Mutations in a minibinder against a PIN-like domain-containing protein

The binder covers an exposed strand edge on its target, a PIN-like domain-containing protein from Tissierellia, along with a hydrophobic patch between that strand and a neighbouring helix. Charged side chains sit at the rim.

Target sequence: MLIYVDTENMEANWVDVLPYLEENDTIYVFYTKNSKGLDIGKLDLIRNSDANIILLPASTGDNALDFVLSSQLGNKIDEAKVHIILSGDNGYTPLVKFWEERAEVFITSDIEQVIEYIKTGTMPKPKPLPSGRLVMEIDIPDEKRRQVQSVLDKVGNGDLNAIYQSLIKAFGQDEGLVLYKEIRSRIR

Starting binder, 65 residues: GLQFANPEAARQFFLAAIEGIERDPAAIERYREVFEDFVRMARRASPPMSPEDAREILRKVDRLQ

Predicted structure:
């Protein structure tokens, strides 16, 4: 399999996959000045890894990393049956259907999901987000319930970062954060 | 092992890593060892990182006291 790391939309914990990778595994890492730094423990994981860790240049600017990552994936599409994009950015989702005849493309920010795939050969399915139940349980005006339902349906799963970002985008920082906390406390 | 596609990719990685380091005098020597290894890898890459950039990176690590 091939792994592609969008360091602008991923926690520094992407390095936690490295102990599970071997000499034949390749991980492409796209870094910019906006990427999160690494503590000494994470730097040691990189230094001691047997995997092929390839740092690729990403241009500065809006969506520049996304285009470079997607281009690299397209360039390498036939080199593996499974391609994993490590990112909380839902903007990569069109790649799944576009490449479906040639490869499986997975997008996740959940490192434990990837580790489980490495161990079992089966990608854990994202849990469906019970948006109807959540919308009825949270304390909001009825007129907003449809709007919140629509946002949660677009996310489709329990990825907390994706839920947070979508709520902020739809409702703004203050209201989005309140809604996020209400929803987060009710996800099982 | 770690590989860099070009010197700019290496520079971006080193700068991001340095920005994330907490200033801990007890850990500075460990950080320096790690960055010396990474810089050595970048200096042996094709195309290689320049000696000037390599010195700048290690100087920035040394200033984390």
């Amino acid at each position: 399999m091939l792994i592609y790391v969008d360091t602008e939309n991923m926690e520094a914990n992407w390095v936690d996959v490295l102990p599970y990778l071997e000499e034949n595994d390749t991980i492409y890492v796209f870094y910019t000045k906006n990427s999160k730094g690494l503590d000494i423990g994470k730097l040691d994981l990189i230094r001691n890894s047997d995997a092929n860790i390839i740092l690729l240049p990403a241009s500065t600017g809006d969506n520049a990393l996304d285009f470079v990552l997607s281009s690299q994936l397209g360039n390498k599409i036939d080199e593996a049956k499974v391609h994993i994009i490590l990112s909380g950015d839902n903007g990569y989702t069109p790649l799944v259907k576009f490449w479906e005849e040639r490869a499986e493309v997975f997008i996740t920010s959940d490192i434990e999901q990837v580790i489980e795939y490495i161990k079992t050969g089966t990608m854990p399915k994202p849990k469906p987000l019970p948006s109807g139940r959540l919308v009825m349980e949270i304390d909001i005006p009825d007129e907003k319930r449809r709007q919140v339902q629509s946002v949660l349906d677009k996310v489709g799963n329990g990825d907390l970062n994706a839920i947070y970002q979508s709520l902020i985008k739809a409702f703004g920082q203050d209201e989005g954060l309140v809604l996020y906390k209400e929803i987060r406390s009710r996800i099982r | 092992g770690l590989q860099f596609a070009n010197p700019e990719a290496a520079r971006q990685f080193f700068l991001a890593a340095i920005e994330g380091i907490e200033r801990d005098p007890a850990a500075i020597e460990r950080y320096r060892e790690v960055f010396e290894d990474f810089v050595r890898m970048a200096r042996r890459a094709s195309p290689p990182m320049s000696p000037e950039d390599a010195r700048e990176i290690l100087r920035k690590v040394d200033r984390l006291q």

All structures and binding effects here are model predictions, and experiments might show something different.

At the start, binder residues G1 to A5 run alongside the target strand, making backbone hydrogen bonds to target A51, I53 and L55. The binder's first helix sets F13 among target Y31, L38, I46 and L55, while its third helix covers target I40, L43 and R47. Each step mutates the parent sequence, the best design so far, and is judged against it.

The first step, G1I+L2W, is predicted to destabilize the complex. In the parent strand, G1 hydrogen-bonds to target A51 and I53, and L2 rests against target I46, I53 and L55. The variant cannot be placed reliably, so crowding by the larger side chains is only a possible explanation.

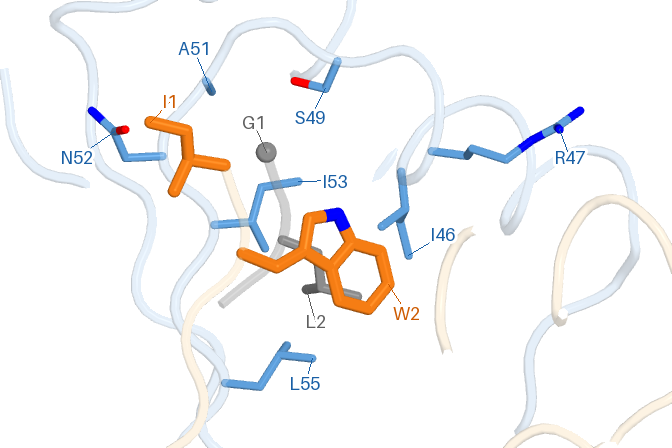
G1I+L2W beside target I46, R47, S49, A51, N52, I53 and L55, with old side chains gray, new ones orange and target residues blue. Dashes in these pictures mark polar contacts in a single prediction; some don't hold up in repeat predictions, and the text doesn't count them.

F14L, in the first helix, is superior by the score and is kept. Neither side chain makes lasting contact with the target, but neighbouring binder F13 now reaches target L43. The smaller leucine may let the helix settle differently.

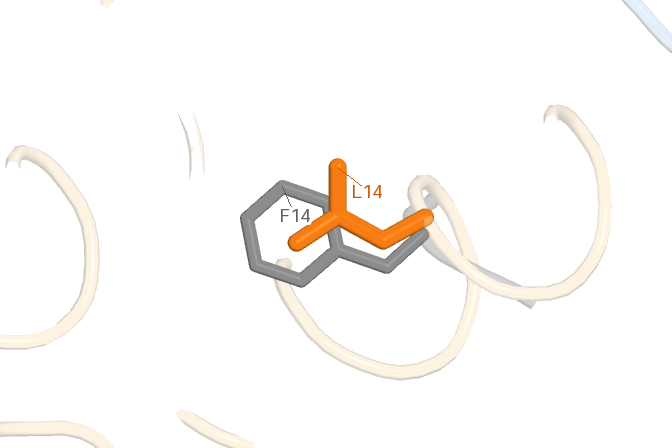
F14L, with no target residue near enough to draw.

Q12L+Y31D+I57V is predicted to stabilize the complex and becomes the parent sequence. Where binder Q12 only grazes the surface, leucine lies against target Y31, T32, K33 and P57, whose rings and aliphatic atoms suit a nonpolar partner. The binder's loop mutation Y31D loosens its contact with target I40, and position 57 in the fourth helix stays off the interface. Binder E8 gains target P57, while some packing on target I40 and L43 is lost. Leucine plausibly drives the gain, but its effect is not isolated.

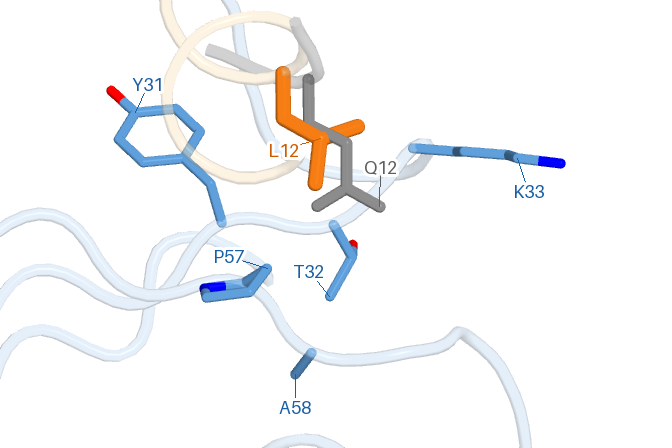
Q12L with target Y31, T32, K33, P57 and A58.

With A26G+P48E, the design is superior by the score, and both mutations carry forward. Neither position, in the second and third helices, holds a target contact. Elsewhere, binder I21 and A27 gain target I40 and binder F13 regains target L43, while binder F38 leaves target I46 and R47, suggesting a shift of the helices.

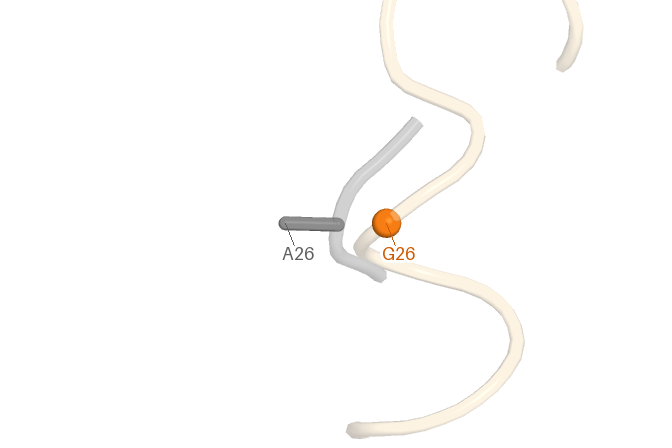
A26G, with no target residue within drawing range.

A9I+A17E is predicted to destabilize the complex greatly. Both alanines face the target from the first helix, A9 against target L55, L56 and P57, and A17 against target L43. No dependable pose emerges for the variant. Added bulk in a tight space or a charge beside leucine could each be responsible.

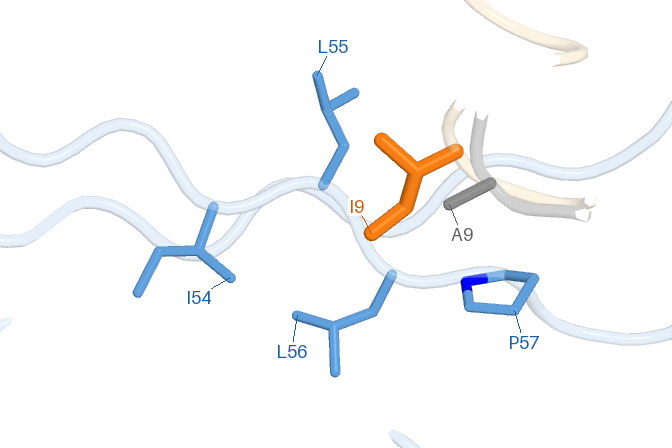
A9I laid onto the parent pose, with target I54, L55, L56 and P57.

In the third helix, F35V+F38L is far inferior by the score. Position 35 remains at the margin of target I40, and binder L38 still meets target L43. However, binder F13 loses target Y31 and L43, and binder A17 also loses L43. The phenylalanines may therefore help hold the first helix in place.

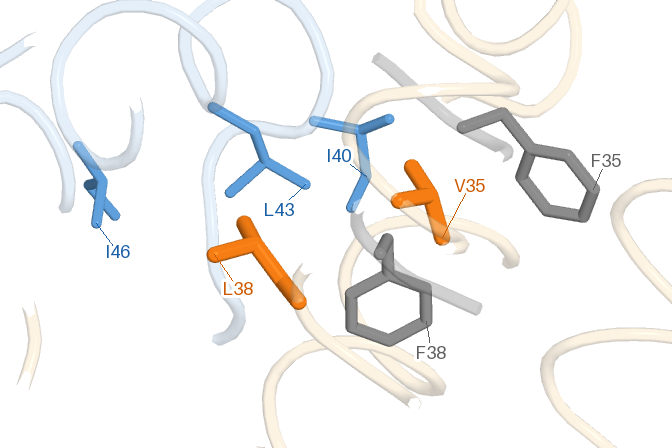
F35V+F38L with target I40, L43 and I46.

E33N leaves the score essentially unchanged, and the parent sequence stays. On the third helix, glutamate forms a salt bridge with target R47, which asparagine only brushes; binder F13 also loses target Y31. The salt bridge appears to contribute little, as is common for exposed charge pairs.

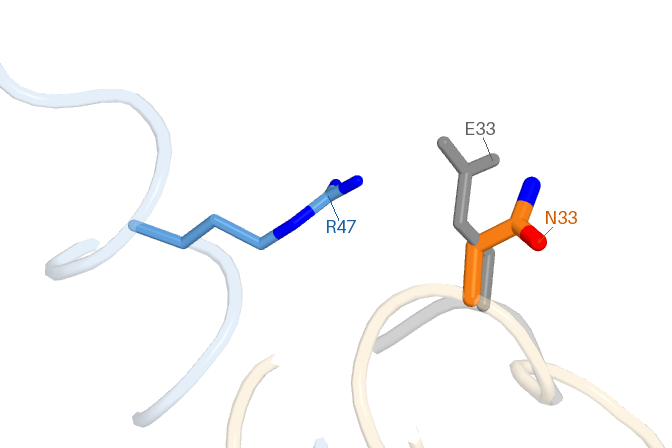
E33N beside target R47.

The step A5E+L14T is predicted to destabilize the complex. Binder E5 keeps alanine's backbone bond to target L55 and its packing against target L56, position 14 stays out of contact, and binder V34 loses target R47. These contacts explain little, though threonine's weak preference for helices could matter.

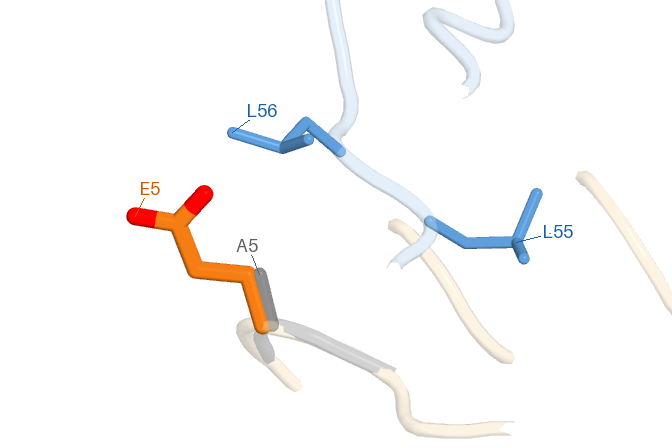
A5E with target L55 and L56.

G1F+F38W is inferior by the score. Binder F1 preserves the backbone bonds to target A51 and I53, binder W38 still rests on target L43, and binder F35 gains target I40. The contacts do not account for the decline.

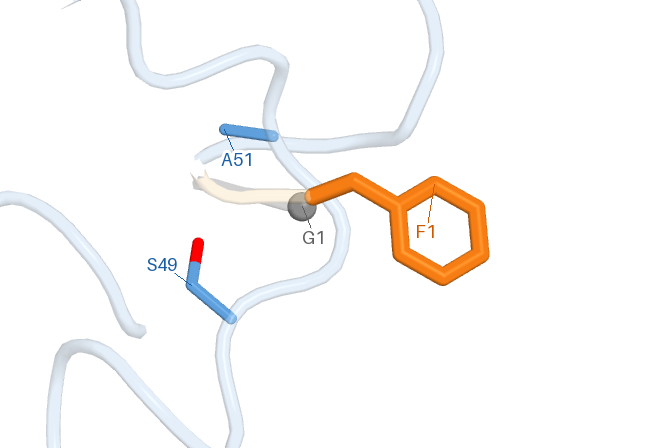
G1F near target S49 and A51.

For A16S+F38S, the prediction is a strongly destabilized complex. Binder S16 keeps alanine's contact with target Y31 and adds hydrogen bonds to the backbone of target K36 and G37. Binder S38, however, scarcely reaches target L43, and binder V34 loses target R47. Removing a large hydrophobic side chain probably costs more than the new bonds return.

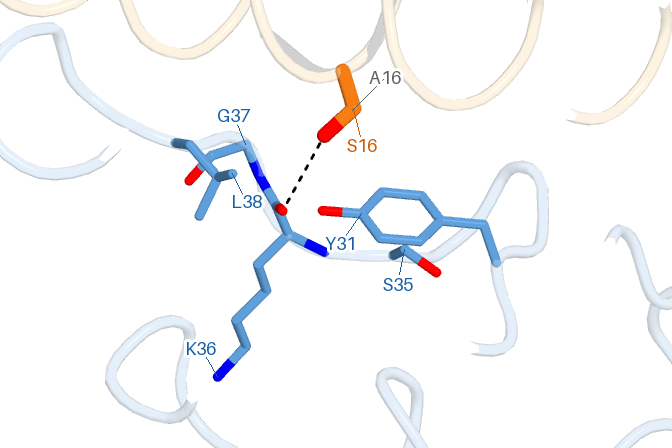
A16S with target Y31, S35, K36, G37 and L38.

R11V+P47K is superior by the score and joins the parent sequence. These sites in the first and third helices have no persistent target contact before or after, and binder E33 loses its packing against target R47. The interface offers no explanation; an effect on the binder's own fold is possible.

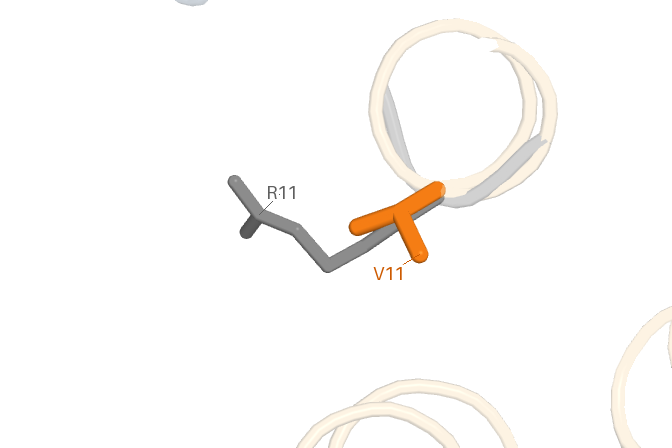
R11V, with no target residue close enough to show.

E8D+I28F is predicted to destabilize the complex. The shorter acid at binder position 8 still touches target P57. In the second helix, phenylalanine gives up isoleucine's contact with target I40, and binder I21 loses that contact too. Poorer cover of I40 is a likely cause, despite renewed packing of binder E33 against target R47.

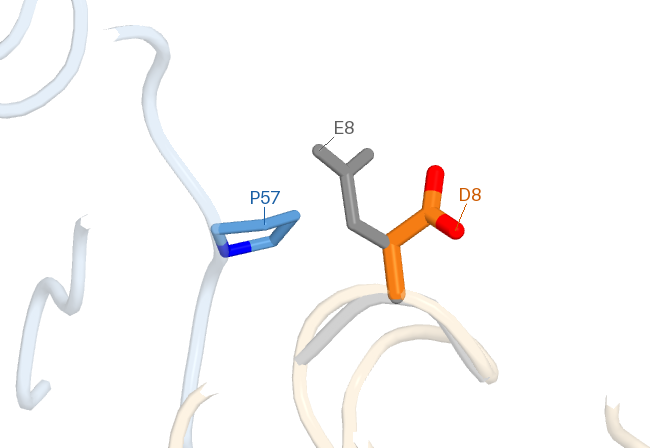
E8D beside target P57.

By the score, L12K+F35N is far inferior. Binder K12 retains target Y31, T32 and P57 but loses target K33, which carries the same charge. Binder N35 hardly reaches target I40, where phenylalanine sits in the parent. Binder F13 and A16 also lose target L43 and Y31, respectively. Either polar replacement could disturb this nonpolar packing.

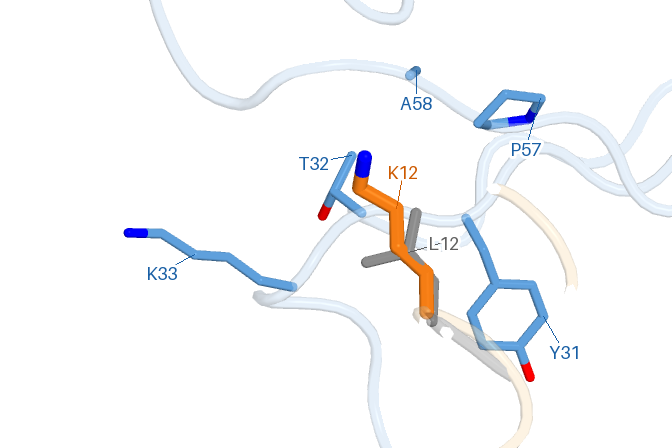
L12K with target Y31, T32, K33, P57 and A58.

F13W+A16M+E33Q is predicted to destabilize the complex severely. Binder W13 keeps most of phenylalanine's partners but loses target I46, while binder M16 extends beyond target Y31 to S35, K36 and L38. Binder A9, L12 and I28 lose target L55, P57 and I40, respectively. Glutamine drops the salt bridge to target R47, but E33N does so without evident cost, which points toward excess bulk on the first helix.

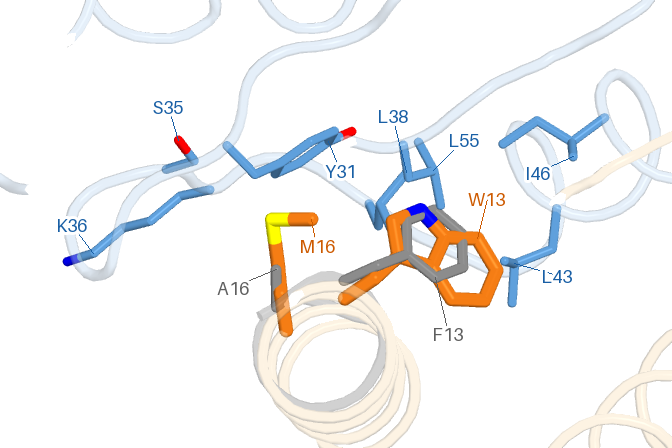
F13W+A16M with target Y31, S35, K36, L38, L43, I46 and L55.

E8Y+L12P comes out far inferior by the score. Tyrosine keeps glutamate's contact with target P57, whereas proline holds target Y31 and T32 but loses K33 and P57. Binder I21 and I28 lose target L43 and I40, respectively. Lacking a backbone amide hydrogen, proline probably distorts the first helix.

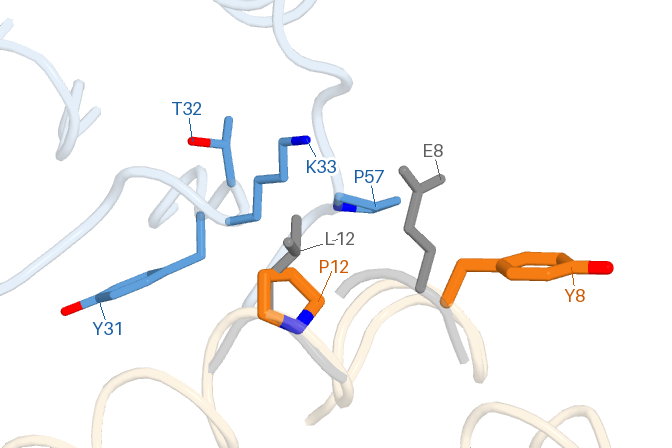
E8Y+L12P, with the old binder laid onto the new pose beside target Y31, T32, K33 and P57.

On its own, F4P is predicted to destabilize the complex sharply. Binder F4 leans on target L55, whereas proline makes no lasting contact, and binder F13 and V34 lose target L43 and R47, respectively. Proline removes the aromatic ring and may also bend the strand out of its pairing geometry.

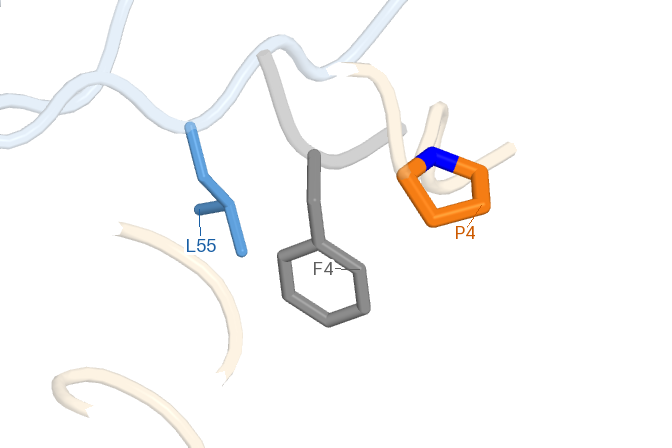
F4P beside target L55.

The pair D31R+S46D is inferior by the score. Binder R31 keeps aspartate's contact with target I40 and adds a salt bridge to target D44, while binder E33 gains packing against target R47. Binder position 46 stays off the interface. The contacts leave this result unexplained.

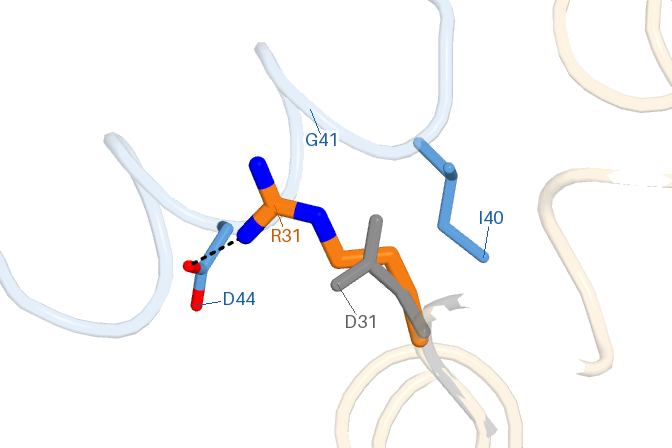
D31R with target I40, G41 and D44.

A9N+L12Y is predicted to destabilize the complex by a wide margin. Binder N9 loses alanine's contacts with target L55 and L56, keeping only P57. Binder Y12 holds target Y31, T32 and K33 but loses P57, as do binder N6 and E8, and binder I21 leaves target L43. The larger side chains may lift the first helix away from the target strand.

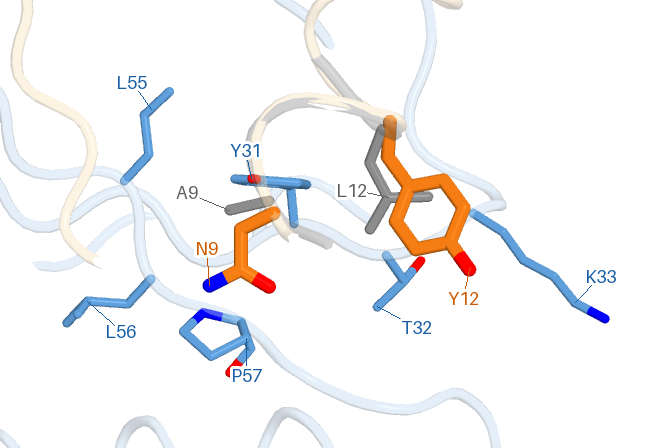
A9N+L12Y, with the old binder laid onto the new pose beside target Y31, T32, K33, L55, L56 and P57.

The best design carries R11V+Q12L+F14L+A26G+Y31D+P47K+P48E+I57V. It is far superior to the start by the score, and its interface is predicted with confidence.

Final binder: GLQFANPEAAVLFLLAAIEGIERDPGAIERDREVFEDFVRMARRASKEMSPEDAREVLRKVDRLQ

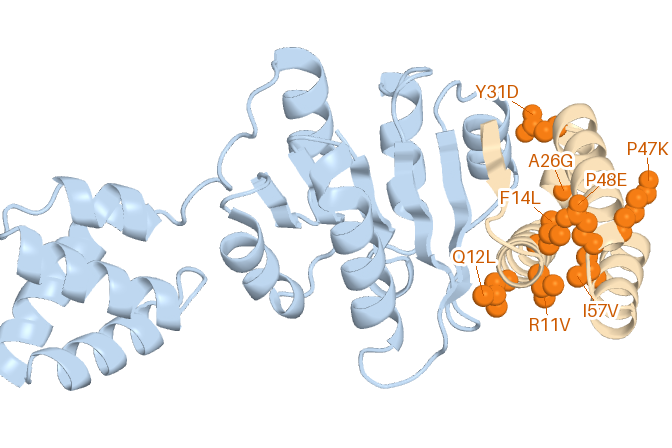
The final complex, with the target pale blue, the binder pale orange and side chains that differ from the start as orange spheres.

The predictions favor a binder that pairs its opening strand with the backbone of target A51, I53 and L55, keeping binder G1 and the hydrophobic L2 and F4. On the first helix they favor leucine at 12 against target Y31 and P57, phenylalanine at 13 in the central patch, and small alanines at 9, 16 and 17. Binder I21, I28, V34, F35 and F38 supply nonpolar cover for target I40 and L43. Most of these preferences are inferred from combined mutations, so individual contributions remain uncertain.

The predictions disfavor proline in the strand or at position 12, extra bulk on the first helix's contact face, and smaller or polar replacements for binder F35 and F38. Binder E33 and D37 form salt bridges with target R47, but the E33 bridge appears dispensable, and variants that add polar bonds at the rim show no net gain. Positions away from the interface also deserve attention, since F14L alone improves the prediction without steadily touching the target.